# Side-chain replacements in a minibinder for a Streptomycetaceae SRCR domain-containing protein

The site on this SRCR domain-containing protein from Streptomycetaceae posed a mixed chemical problem: its strands exposed aromatic and aliphatic side chains among acidic ones, beside a cysteine-rich loop. A 76-residue minibinder had to accommodate both greasy surface and negative charge. All structures were predicted, and every verdict on binding came from computation on them rather than from measurement.

Target: MTDSLPDDVADVLDLVLDPAEPVHVALRRQVPQLRVQSRCTCGCGTAYFALDTDKVVPAPTGPGTVVAADVQLLTGTGECPGEVLVFVEGGYLSWLEVCSWSDDVEVSLAAARRWLTSPS

Starting binder: QIFFEEKRGLLLIPDPNLKYAIVRIYGPIEKVTEKVINKIVKIVEKEAKKAREEGLPKRVATATIGSLKLKIFVRQ

Computed backbone of the complex, before any changes:
């Protein structure tokens, strides 16, 4: 047993990092070394990562912070109550954001996982 | 430092008084000039102030600048 990632984090990363995209493949190689350093205090499940950069190869995203992946959570009517975003810093996985665009609909990482695994 | 992902229409705004804000920009992205980004930053600062004053860990807002529609997420 080497993977300490919570299931919600691991599952969402697997769903949003496209194995056909070279940048995402490079990021996927970092996941076995990835740890959750902290979560947001609001209970939404946003996860901030710790990664030993000596043990992994940086993805080719260049310096600075980028959004390497984003997935809009769409309803059947085309509404988007929330998004999942993968932030990368200097080529390294930095945090997994789940943001809500509405106060009326609670969007959590667990909910996003269910949305992303549902047949559409 | 402000990061603008033009292809995604996403703006990340770090702020010394809050953790960051994320803005999803809808509309003609070519109209997102430096002047427009400065206007967005001012709107975000107002929303961050409201979040701070209300003690909220996050706040959601919408705004319009010309033909651009903004969804604003502030995390404290």
């Amino acid at each position: 047993m080497t993977d300490s990632l919570p299931d919600d984090v691991a599952d969402v990363l697997d769903l949003v990092l496209d194995p056909a995209e070279p940048v995402h493949v490079a990021l996927r190689r970092q996941v076995p070394q990835l740890r959750v350093q902290s979560r947001c205090t609001c209970g939404c499940g946003t996860a901030y990562f710790a990664l030993d950069t000596d043990k992994v190869v940086p993805a080719p995203t260049g310096p600075g912070t980028v959004v390497a992946a984003d997935v809009q959570l769409l309803t059947g009517t085309g509404e988007c109550p929330g998004e999942v975003l993968v932030f990368v810093e200097g080529g390294y996985l930095s945090w997994l954001e789940v943001c809500s665009w509405s106060d009326d609909v609670e969007v959590s990482l667990a909910a996003a996982r269910r949305w992303l695994t549902s047949p559409s | 430092q402000i990061f603008f992902e033009e292809k995604r229409g996403l703006l990340l705004i770090p702020d010394p008084n809050l953790k960051y804000a994320i803005v999803r920009i809808y509309g003609p992205i070519e109209k997102v000039t430096e002047k427009v980004i400065n206007k967005i930053v001012k709107i975000v600062e107002k929303e961050a102030k409201k979040a701070r004053e209300e003690g909220l860990p996050k706040r959601v807002a919408t705004a319009t600048i010309g033909s651009l529609k903004l969804k604003i997420f502030v995390r404290q």

Each design was made from the template, the best binder so far, and compared with it. All replacements were in the binder.

## Design 1: L12K

Leu12, on the binder's second strand, lay against the target's Phe87 and Trp95. With lysine there, the design ranked worse. Lys12 found no steady partner, probably because a flexible, charged side chain made a poor cover for two aromatic rings.

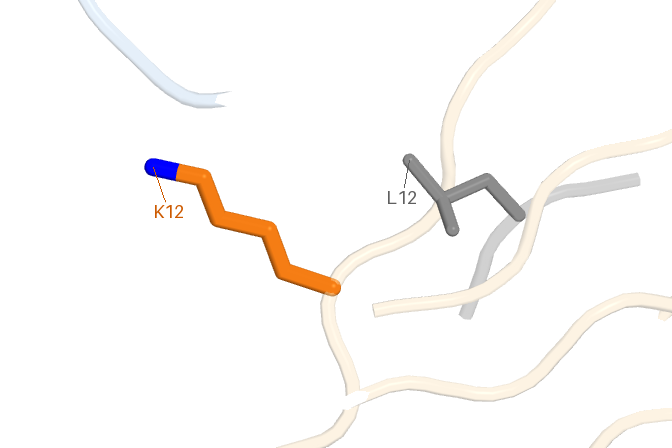
L12K, with the old binder laid onto the new pose, the old side chain gray and the new one orange; target residues, blue in these close-ups, are too distant to be drawn here. Throughout, dashed lines are the polar contacts of just the one model drawn; the text goes by what most predictions agree on, which may be fewer bonds.

## Design 2: R75A

Arg75, on the fifth strand, formed a salt bridge with the target's Glu97 and hydrogen bonds to Thr46 and the Val98 backbone. Alanine came out behind in the prediction. It kept none of these interactions, and a new bridge from binder Lys58 to Glu97 apparently could not compensate.

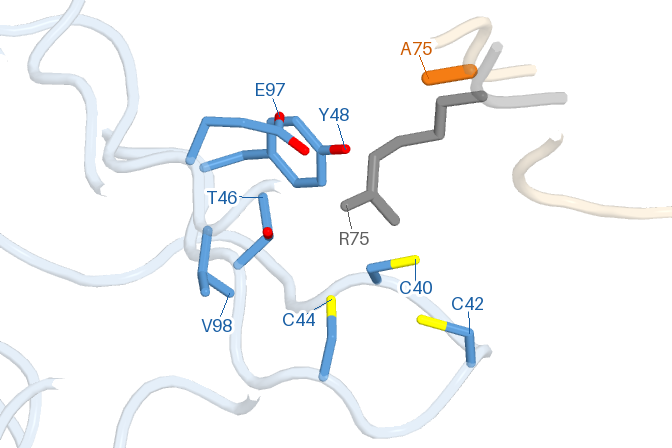
R75A with target Thr46, Glu97 and Val98.

## Design 3: Y20E+F73Q

Tyr20, on the third strand, both touched and hydrogen-bonded to the target's Tyr48, Trp95 and Glu97. Phe73, on the fifth, rested on target Cys99 and Trp101. The pair of replacements ranked worse. Gln73 kept both neighbors and added a hydrogen bond to Glu97, whereas Glu20 only grazed target Thr65 and Trp95. Losing the tyrosine's network seemed the likelier cost, though this design alone could not show that.

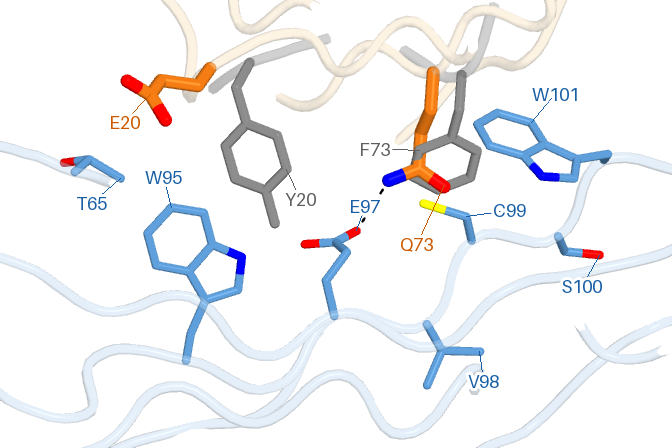
Y20E+F73Q with target Trp95, Glu97, Cys99 and Trp101.

## Design 4: R75N

Asparagine replaced the arginine that reached the target's Thr46, Glu97 and Val98. The design fell far behind the template. Asn75 hydrogen-bonded to target Tyr48 instead, seemingly lacking the length and charge for the original partners. The contacts did not clearly explain why it fared worse than alanine.

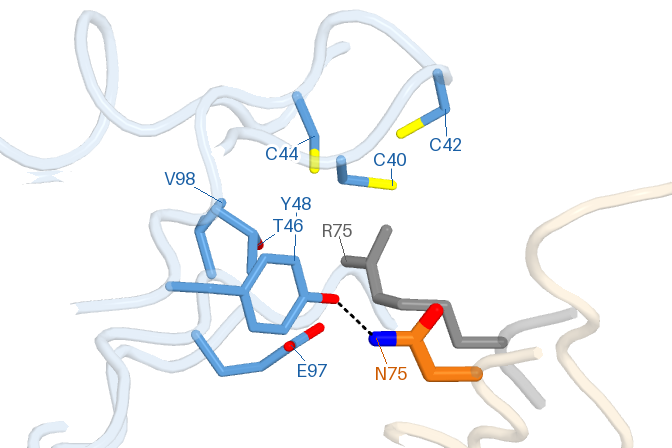
R75N with target Thr46, Tyr48, Glu97 and Val98.

## Design 5: K58R

Lys58, on the fourth strand, leaned on Cys42 in the target's cysteine-rich loop. Arginine left the ranking essentially unchanged, and the template stayed. Arg58 touched the same cysteine, suggesting that either long, basic side chain could serve.

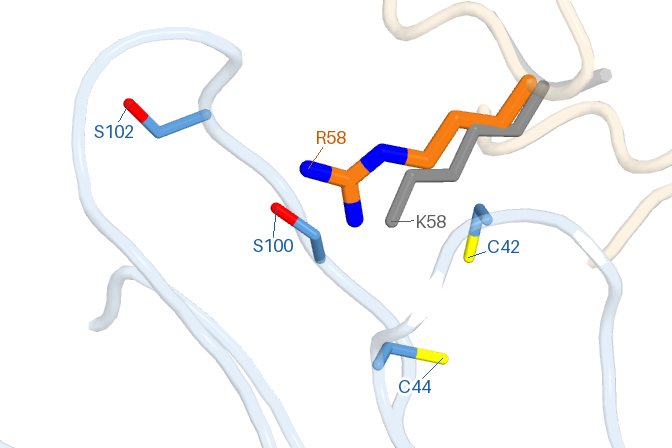
K58R with target Cys42 and Cys44.

## Design 6: Y20R+I22T

Tyr20 engaged the target's Tyr48, Trp95 and Glu97, while Ile22, on the same strand, contacted Phe87 and Glu97. This design came out behind. Arg20 retained only the Trp95 contact. Thr22 hydrogen-bonded to Glu97 and touched target Cys99 and Trp101, but left Phe87. Weaker coverage of the aromatic patch was a plausible cause, with either replacement potentially responsible.

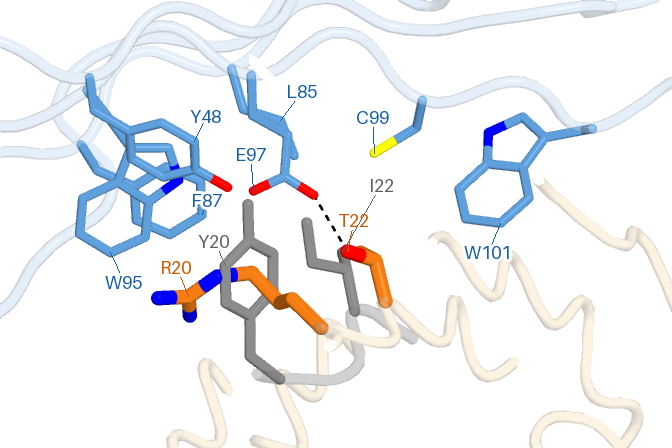
Y20R+I22T with target Tyr48, Phe87, Trp95 and Glu97.

## Design 7: K19I+I72S

Lys19, on the third strand, lay against the target's Tyr48, and Ile72, on the fifth, only brushed Trp101. The result ranked far worse. No reliable binding arrangement emerged, and the modest original contacts did not explain so large a drop. Serine may have unsettled the binder's own fold, but the two effects could not be separated.

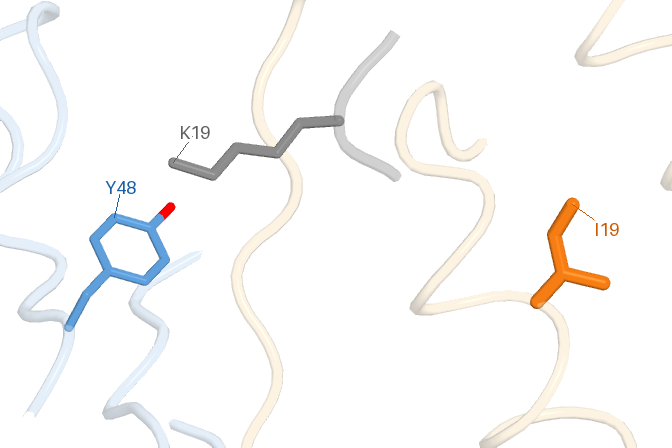
K19I beside target Tyr48, with the variant laid onto the template's pose.

## Design 8: R75M

Methionine, long but uncharged, took the place of the arginine bonded to the target's Thr46, Glu97 and Val98. It ranked worse. Met75 reached target Cys40 but formed none of the polar bonds, implying that length alone was insufficient.

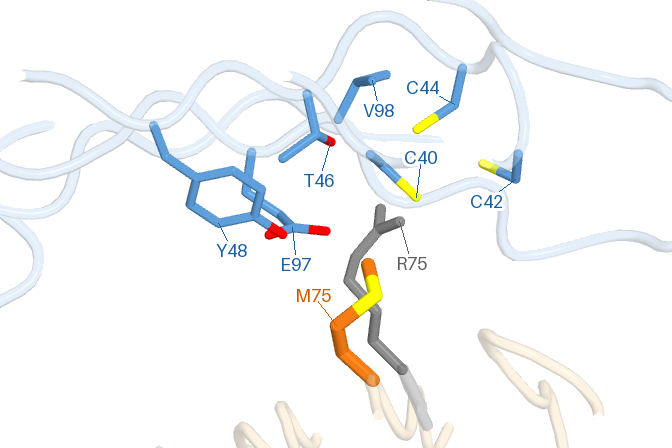
R75M with target Cys40, Thr46 and Glu97.

## Design 9: L12Q+F73E

Leu12 covered the target's Phe87 and Trp95, and Phe73 covered Cys99 and Trp101. The prediction put this design far behind, and could not place it on the target with confidence. Two hydrophobic side chains had become polar at once, and Glu73 may also have been repelled by target Glu97.

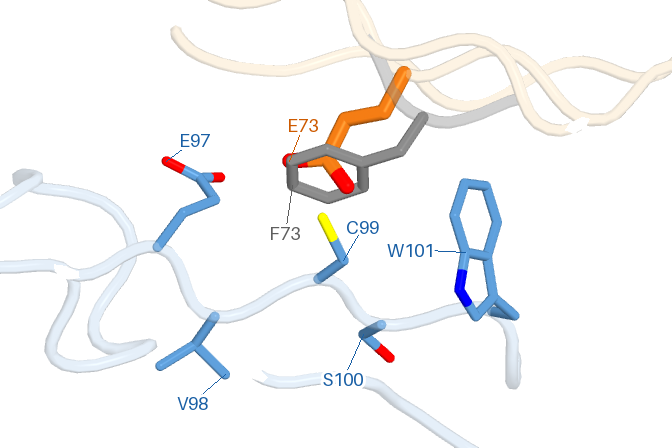
F73E with target Glu97, Cys99 and Trp101.

## Design 10: E5N+V60G

Glu5, on the first strand, touched the target's Val67, and Val60, on the fourth, touched Trp101. The design ranked about level with the template, which was retained. Asn5 hardly met Val67, but the Gly60 backbone hydrogen-bonded to target Asp103. Binder Arg59 also bridged to Asp103, and binder Ala61 made a backbone hydrogen bond with Trp101. These gains may have offset the lost packing.

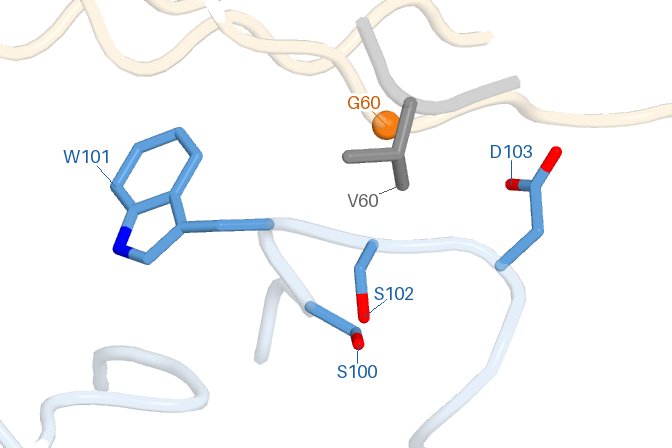
V60G with target Trp101 and Asp103.

## Design 11: F73Q

Phe73, which sat on the target's Cys99 and Trp101, was now the only residue replaced. The ranking scarcely moved, so the template stood. Gln73 preserved both contacts and hydrogen-bonded to target Glu97 and the Ser100 backbone. A ring thus appeared dispensable here, which pointed to Y20E as the main liability in design 3.

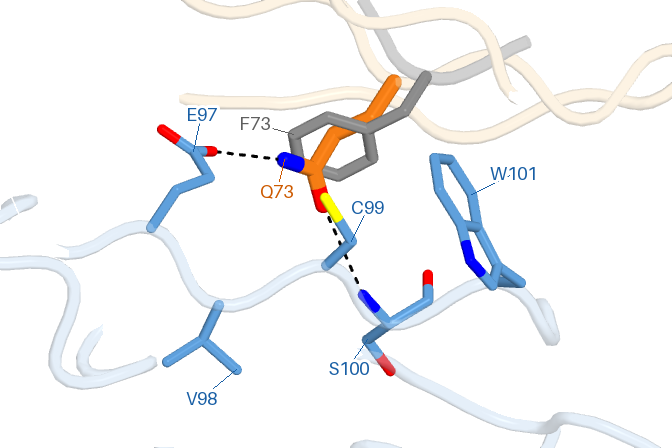
F73Q with target Glu97, Cys99, Ser100 and Trp101.

## Design 12: F73L

Leucine replaced the same phenylalanine over the target's Cys99 and Trp101. This design ranked better and became the template. Leu73 held both contacts, while binder Ile22 gained target Leu85 and binder Arg75 added packing against Cys40 and Glu97. The smaller hydrophobic side chain may have let its neighbors settle, although similar gains accompanied glutamine without improving the ranking.

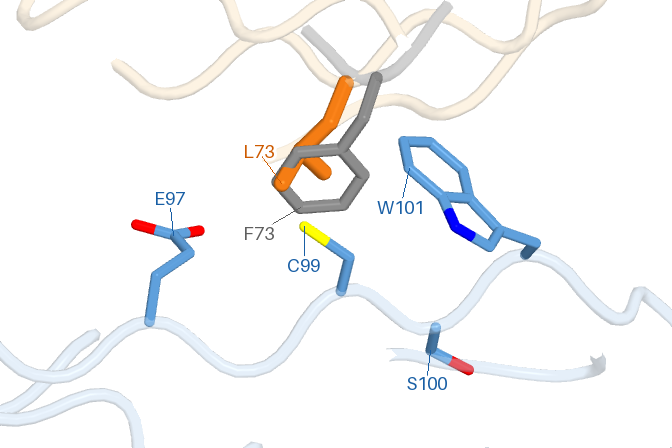
F73L with target Glu97, Cys99 and Trp101.

## Design 13: K58L+L73T

In the new template, Lys58 touched the target's Cys42 and formed a salt bridge with Glu106, while Leu73 contacted Cys99 and Trp101. Replacing both sent the design far down the ranking. Its placement on the target became uncertain. The loss of charge at 58, the shorter reach of threonine at 73, or both could have been responsible.

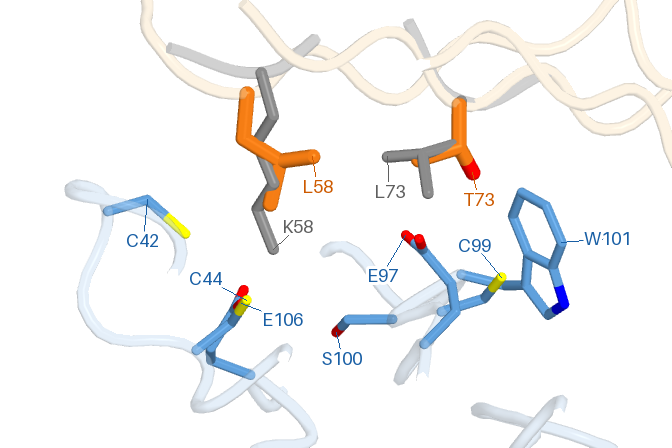
K58L+L73T with target Cys42, Cys99, Trp101 and Glu106, the variant laid onto the template's pose.

## Design 14: L12F+V44A

Leu12 lay on the target's Phe87 and Trp95, whereas Val44, in the binder's helix, had no consistent target contact. The design came out ahead, and both replacements were carried forward. Phe12 kept the two aromatic partners and extended to target Thr65, and binder Phe3 gained target Val67. Ala44 remained off the interface. A larger ring filling the aromatic patch was the simpler explanation, but an indirect contribution from V44A remained possible.

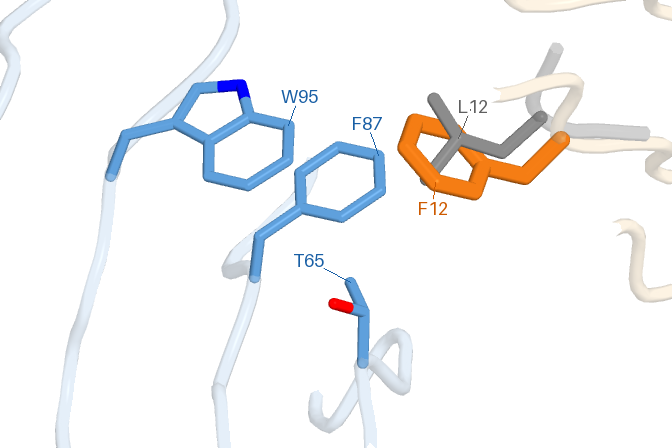
L12F with target Thr65, Phe87 and Trp95.

## Design 15: R8T+F12L

Arg8, in a binder loop, rested against the target's Asp70, and Phe12 spanned Thr65, Phe87 and Trp95. With threonine and leucine, the design ranked worse. Thr8 barely reached Asp70, and Leu12 touched only Phe87. This fitted a preference for the larger ring at 12, though removing a positive charge near Asp70 could also have mattered.

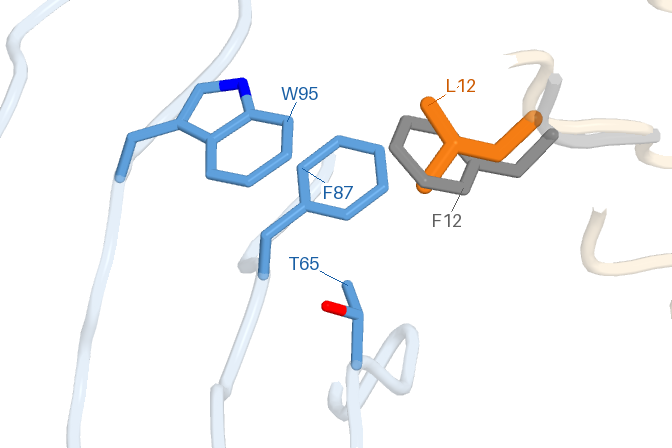
F12L with target Thr65, Phe87 and Trp95.

## Design 16: P57F+R75E

Pro57, in a binder loop, touched the target's Cys40 and Cys42. Arg75 contacted Cys40, hydrogen-bonded to Thr46 and bridged to Glu97. The design finished far behind. Phe57 met target Thr41 instead, while Glu75 hydrogen-bonded to Tyr48 and brought its negative charge close to Glu97. Repulsion in place of a salt bridge was a likely cause, consistent with the other replacements at 75, although P57F was never tested alone.

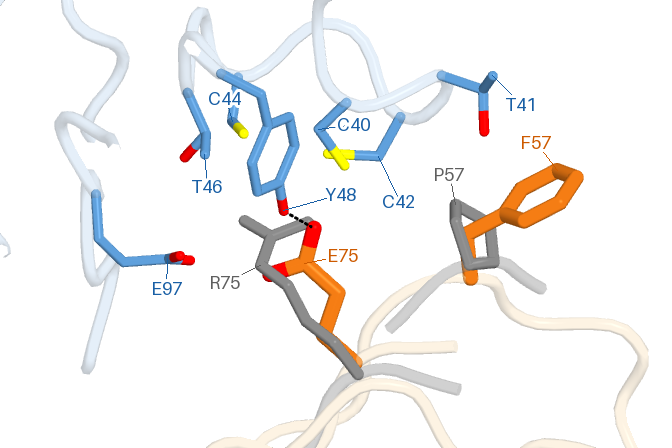
P57F+R75E with target Cys40, Thr41, Cys42, Tyr48 and Glu97.

## What the predictions favored

The best binder was design 14, carrying L12F+V44A+F73L. It ranked far better than the start, with a confidently predicted interface.

Final binder: QIFFEEKRGLLFIPDPNLKYAIVRIYGPIEKVTEKVINKIVKIAEKEAKKAREEGLPKRVATATIGSLKLKILVRQ

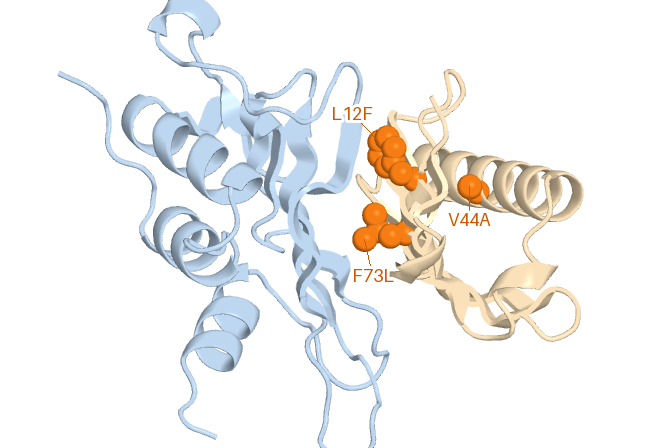
The final complex, with the target pale blue, the binder pale orange and side chains that differ from the start as orange spheres.

The predictions favored hydrophobic cover for the target's aromatic residues: phenylalanine at binder position 12 over Phe87 and Trp95, isoleucine at 22 beside Leu85 and Phe87, and leucine at 73 over Cys99 and Trp101. Tyrosine at 20 supplied both packing and hydrogen bonds to Tyr48, Trp95 and Glu97. Among these, only the preference at 73 was isolated by a single replacement.

Basic binder residues matched the surrounding acids. Arg75, paired with target Glu97, had the clearest support, since every alternative tried ranked lower. Lysine or arginine served at 58, near the cysteine-rich loop. Binder Arg24 bridged target Asp70 and Glu83, and binder Phe3 and Leu10 covered target Val67, but these three went untested.

The predictions argued against lysine at 12, charged replacements for Tyr20 and any loss of Arg75. Less certainly, they also disfavored acidic side chains at 73 or 75, close to the target's Glu97.